Substitutions in a minibinder against a bacterial CheW-like domain

The target was a CheW-like domain-containing protein from bacteria.

Target sequence: MNQLLPFKLGTEVYALELPEIQEVVENPQIHDLPGAPETLAGAIAFHGRIVPVVDLPLLLGFPAGNRFDRLIVLSDRHGPMALWIDQMCPIMTLNLTHEILSQSSSEADCIRGVLNCQGEIISLLDIDQLQAKLEQLCAGTGG

Starting binder, 63 residues: PSLEEMQERRGEGFRWLLRMFERVLPGEEAEKAMEKLFEKLEEEEKEEERRGRRRRYRLARLR

The predicted pose of the binder on its target:
Amino acid sequence: MNQLLPFKLGTEVYALELPEIQEVVENPQIHDLPGAPETLAGAIAFHGRIVPVVDLPLLLGFPAGNRFDRLIVLSDRHGPMALWIDQMCPIMTLNLTHEILSQSSSEADCIRGVLNCQGEIISLLDIDQLQAKLEQLCAGTGG
Amino acid sequence: PSLEEMQERRGEGFRWLLRMFERVLPGEEAEKAMEKLFEKLEEEEKEEERRGRRRRYRLARLR
Repeated sequence: MNQLLPFKLGTEVYALELPEIQEVVENPQIHDLPGAPETLAGAIAFHGRIVPVVDLPLLLGFPAGNRFDRLIVLSDRHGPMALWIDQMCPIMTLNLTHEILSQSSSEADCIRGVLNCQGEIISLLDIDQLQAKLEQLCAGTGG
Repeated sequence: PSLEEMQERRGEGFRWLLRMFERVLPGEEAEKAMEKLFEKLEEEEKEEERRGRRRRYRLARLR
């Protein structure tokens, strides 16, 4: 059995597996990064270190809005990154290998799989594609 | 403190941000942006030290 943390970007539901998450930080003090791409909302102090904060809805093309008062800090193996989201949902338990409808490699969306859970479509976030998308946006401005 | 000292103190996140800024900002602007961030975090830590001096003691005991 697998545990997922679902969350919303706009009206769509995405998810991460719990092992991909180090911590959920409440009411973070996000420090601005003037001059950075707008998809980098800022940085936080996390256990004495700096962790960059990704405005995930903005990066994936969802409208600007009020972000949730919590950040998802990713596990160390994924590098120093925290995700800002629109809404967080209750943890789900399921058998992921039985529930996956498709493996996605679509350029559009940083998705590694799609689930249909009782009529609700849930997109599994692909962190490696997400990092590549960030790197690509930065490289494009340097010319 | 030198830029190298800042990187060592704040870890991989500082290095990643510096590399990102170097791609999107001209000249020495990337270093200035990181210096400003480092100063903000130093101020935050000083305020924490004034309020919770026991934190210093607790960290030393963890060694």

Every structure and change in binding described here was computed, and none was measured.

Step 1. The substitution F21V shortened a phenylalanine in the binder's second helix that lay against the target's L33 and A36. This variant was predicted to underperform the running best, which remained the starting design. Valine only grazed those two residues. Binder M34 and K40 picked up contacts with target L33 and H31, respectively, but binder L37 lost target I50. Valine was probably too short to fill the space beside this target loop.

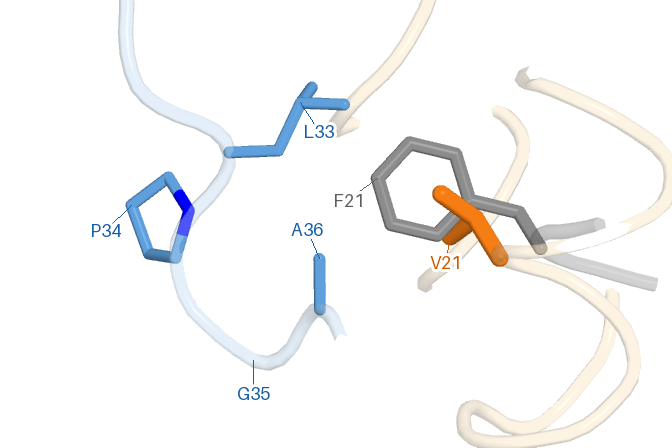
F21V beside target L33, P34, G35 and A36, with the old side chain in gray, the new one in orange and the target's residues in blue. Only one of the repeated predictions is pictured each time, with dashes for its possible hydrogen bonds; only those that persist from model to model count as bonds in the text.

Step 2. K40A trimmed a lysine in the binder's third helix that just brushed target H31 and D32. The predicted outcome was no real change in binding, and the substitution was not kept. Alanine rested against H31, suggesting that the lysine's length and charge had added little.

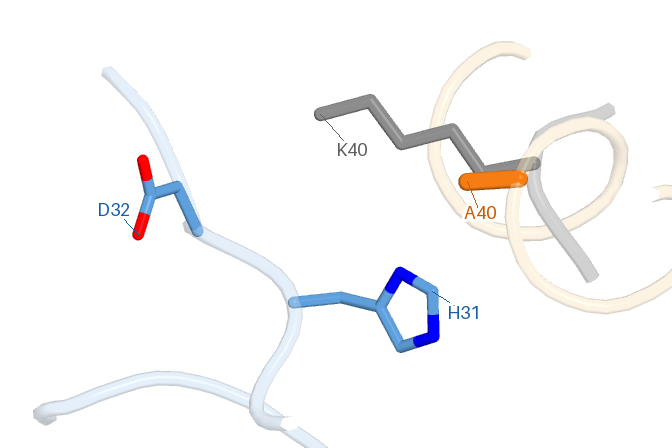
K40A with target H31 and D32.

Step 3. R56T replaced an arginine in the loop at the binder's C-terminal end, which had no lasting contact with the target. Introduced into the running best, it produced no net change in computed binding and was set aside. Threonine found no partner either. Elsewhere, binder V24 lost its contacts with target P37 and C138 at no evident cost.

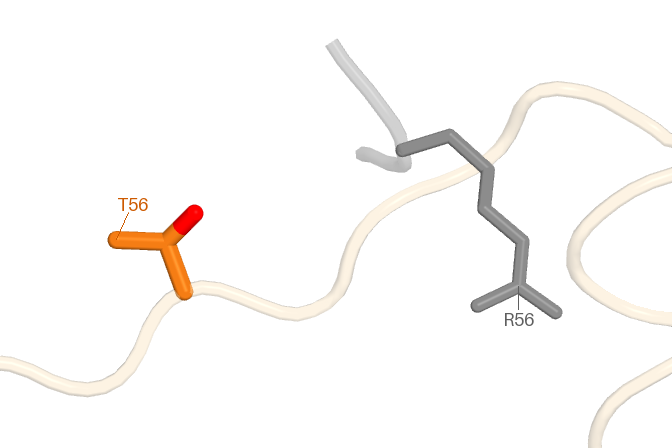
R56T, with the earlier binder overlaid on the new pose and no target residue near enough to draw.

Step 4. E44K reversed the charge of a glutamate in the binder's third helix that leaned on target H31 and hydrogen-bonded to it. With this substitution, the binder was predicted to grip the target less well, so E44 stayed. Lysine still touched H31 but made no hydrogen bond, and the salt bridge from binder R23 to target E135 also disappeared. A carboxylate can accept a hydrogen bond from histidine whereas a charged lysine cannot, which may explain the loss.

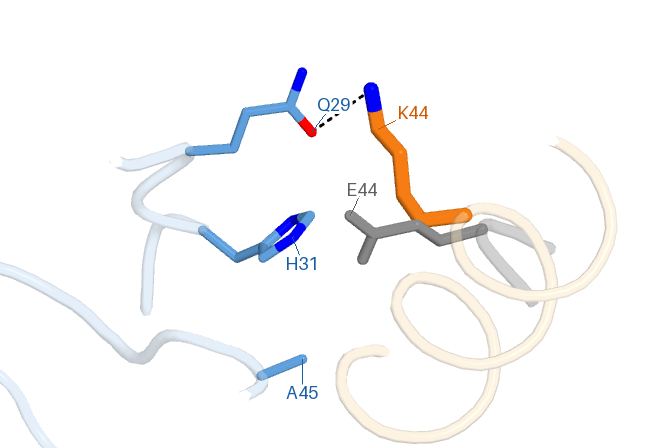
E44K with target Q29, H31 and A45.

Step 5. L25I swapped a leucine for its isomer in the loop after the binder's second helix, where it sat against target G35. After the substitution, the predicted affinity was lower, and leucine was retained. Isoleucine scarcely reached G35, which binder F21 now touched, and the bridge from binder R23 to target E135 was again missing. Branching closer to the backbone may have suited this loop poorly.

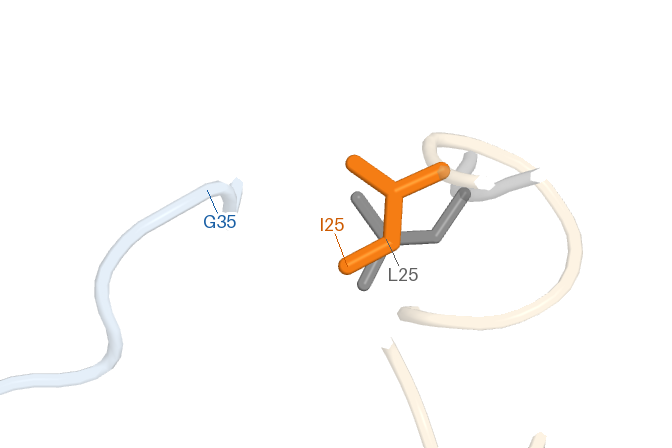
L25I next to target G35.

Step 6. L37Y put a tyrosine in the binder's third helix, in place of a leucine nestled against target L33 and I50. For this variant, the modelled association was strongly disfavored relative to the running best, and it was dropped. No reliable bound arrangement emerged, so its contacts could not be read. A large ring with a polar tip plausibly did not fit between these hydrophobic side chains.

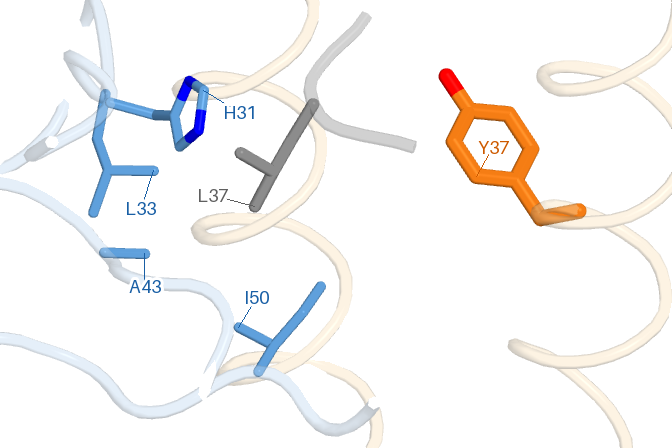
L37Y overlaid on the earlier design's pose, with target H31, L33, A43 and I50.

Step 7. R19Y replaced an arginine in the binder's second helix that formed a salt bridge with target E135. The variant underperformed the running best in predicted binding and was discarded. Tyrosine made no steady contact, and binder R23 lost its own bridge to E135. Binder M20 gained a contact with target L134, but that apparently did not make up for losing both charge pairs.

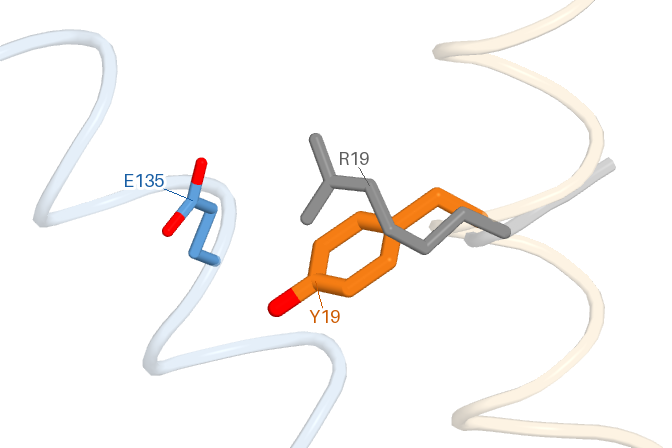
R19Y near target E135.

Step 8. F14M exchanged a phenylalanine in the binder's second helix, lying against target I50, for a flexible methionine. The outcome was a large predicted loss of binding, so F14 stayed. The variant could not be placed on the target with confidence. Methionine is also hydrophobic, which suggests that the ring's shape or rigidity mattered.

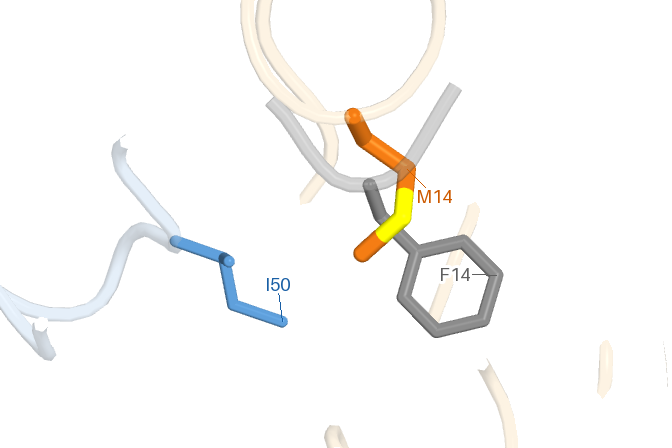
F14M beside target I50.

Step 9. R10L altered the binder's first helix, where arginine hydrogen-bonded to the backbone of target G48, lay against target I50 and shared a backbone-to-backbone hydrogen bond with I50. Introduced into the running best, the substitution produced a steep loss in computed binding and was rejected. The position of the bound variant was uncertain. Leucine has no side-chain donor, so losing the bond to G48 was a likely cause.

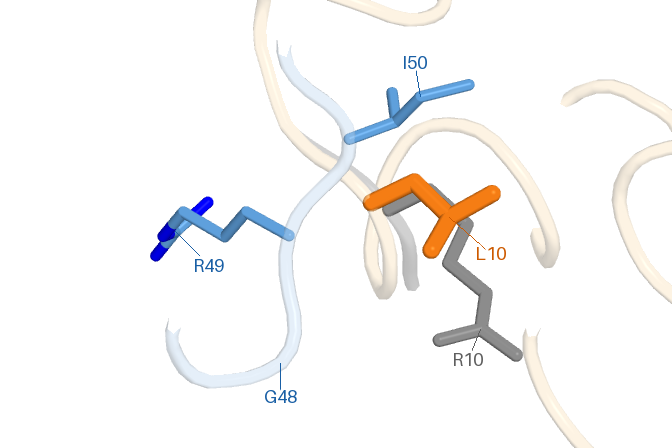
R10L with target G48, R49 and I50.

Step 10. F21Y added a hydroxyl to the binder ring that lay against target L33 and A36. With it, the binder was predicted to grip the target far better, and this design became the running best. Tyrosine kept both contacts, added one with target P34 and hydrogen-bonded to the backbone of L33 and P34. Binder V24 and L25 let go of target P37 and G35, respectively. Together with step 1, this suggested that the ring filled the space while the hydroxyl satisfied exposed backbone groups in the loop.

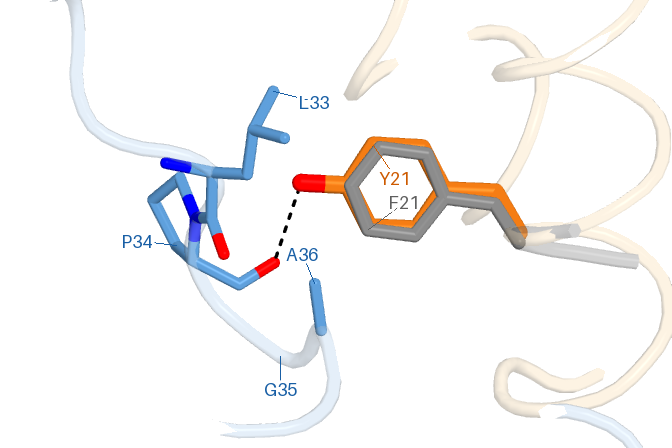
F21Y with target L33, P34, G35 and A36.

Step 11. F14L was made in the design now carrying Y21, where binder F14 only skimmed target I50. After this substitution, the predicted affinity was much lower, and F14 was again retained. No dependable model of the complex resulted. So light a contact did not explain so large a loss. Since methionine had also fared badly, the ring may have supported the packing of the binder's own helices.

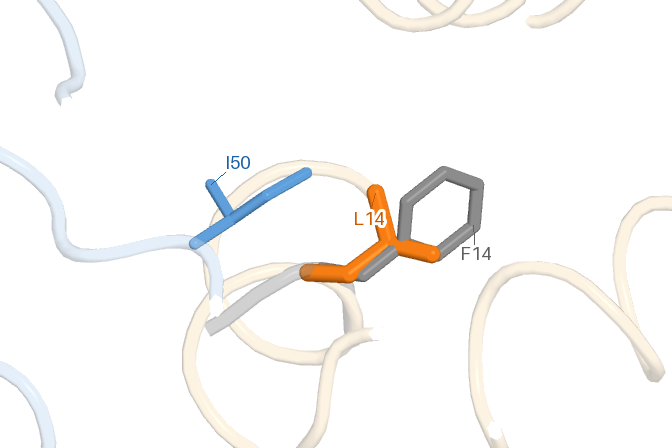
F14L beside target I50.

Step 12. L62A shortened a leucine near the binder's C-terminus that touched target I91. For this variant, the predicted association was on par with the running best, which was left unchanged. Alanine had no stable contact, while binder W16 gained packing against target E135. The contact with I91 appeared dispensable.

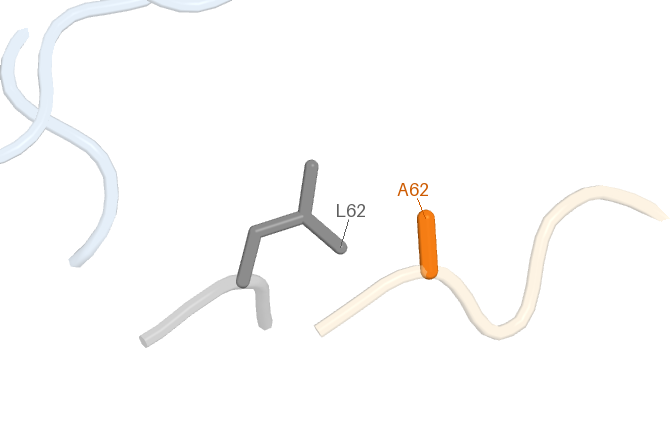
L62A, with the earlier binder overlaid on the new pose and no target residue within drawing range.

Step 13. Y57E put a negative charge in the binder's tail, replacing a tyrosine that rested on target E26. The variant roughly matched the running best in predicted binding and was not adopted. Glutamate held no contact with the target, so the ring had probably contributed little.

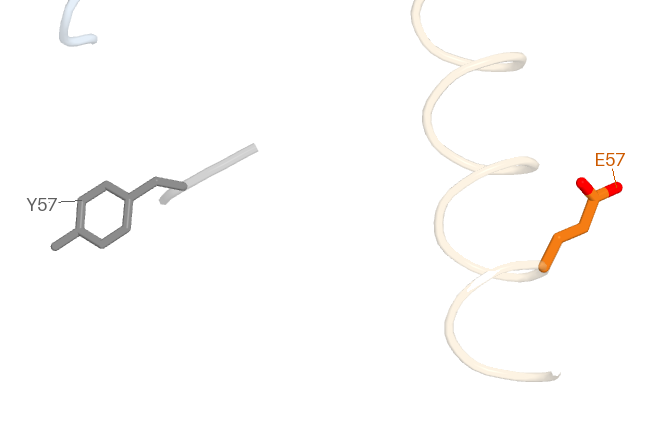
Y57E, with the earlier binder superposed on the new pose and no target residue close enough to show.

Step 14. R58M removed the charge from a binder tail position that lightly touched target E23, V24 and H47. The computed outcome was no real change in binding, and R58 stayed. Methionine settled against target E26, apparently trading one marginal contact for another.

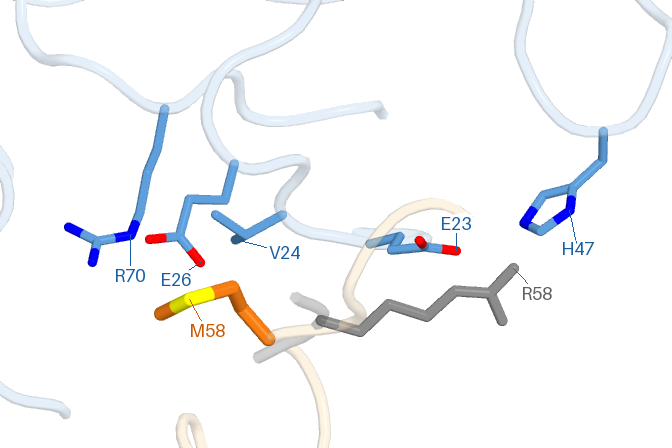
R58M with target E23, V24, E26, H47 and R70.

Step 15. Y57S replaced the binder tyrosine resting on target E26 with a small polar residue. Introduced into the running best, it produced no net change in predicted binding and was not carried forward. Serine, like glutamate, made no lasting contact, reinforcing the inference that this position mattered little.

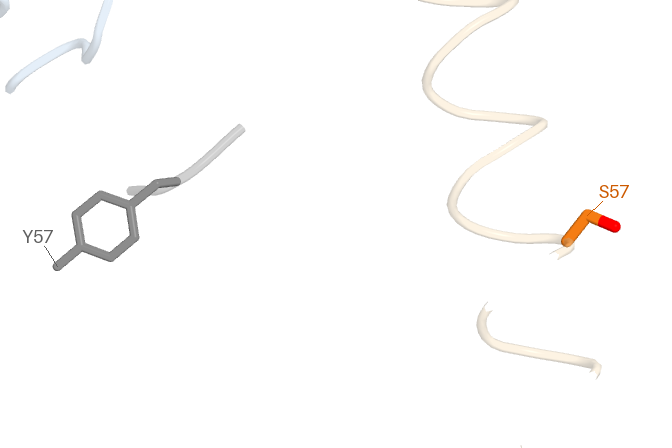
Y57S, with the earlier binder laid over the new pose and no target residue near enough to draw.

Step 16. L41V shortened a leucine in the binder's third helix that touched target H31, A45 and I50. With this substitution, the binder was predicted to grip the target better, and it became the running best. Valine kept H31 and I50 but gave up A45. The contacts alone did not explain the gain, though a smaller side chain may have let the helix sit more comfortably.

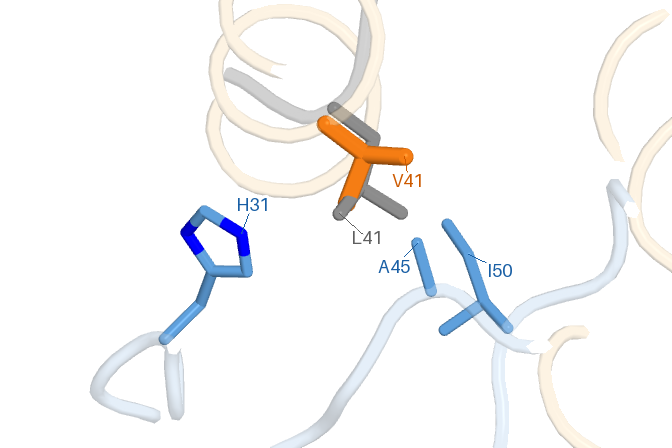
L41V with target H31, A45 and I50.

The best design overall carried F21Y and L41V. It was predicted to bind far better than the start, with a confidently modelled interface.

Final binder: PSLEEMQERRGEGFRWLLRMYERVLPGEEAEKAMEKLFEKVEEEEKEEERRGRRRRYRLARLR

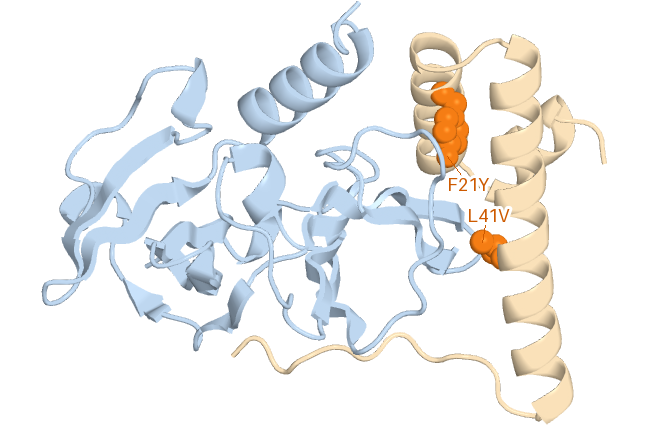
The whole final complex, with the target in pale blue, the binder in pale orange and the side chains at the F21Y and L41V substitutions as orange spheres.

For this target, the predictions favored hydrophobic packing around its L33 and I50, secured by a few hydrogen bonds. In the binder, that meant tyrosine at 21 to reach the backbone of target L33 and P34, arginine at 10 for the backbone of target G48, and glutamate at 44 for target H31. Around target I50, they favored phenylalanine at binder position 14, leucine at 37 and the compact valine at 41. Binder W16, L17 and M20 covered a patch including target P37, L40, P52 and C138, but were never varied.

The predictions argued against shrinking binder position 21, replacing the ring at 14 with an aliphatic chain, putting tyrosine at 37, making 10 hydrophobic or reversing the charge at 44. They also preferred leucine to isoleucine at 25 and arginine to tyrosine at 19, although neither residue featured in the final interface. The substitutions tried at binder position 40 and in the tail made little predicted difference.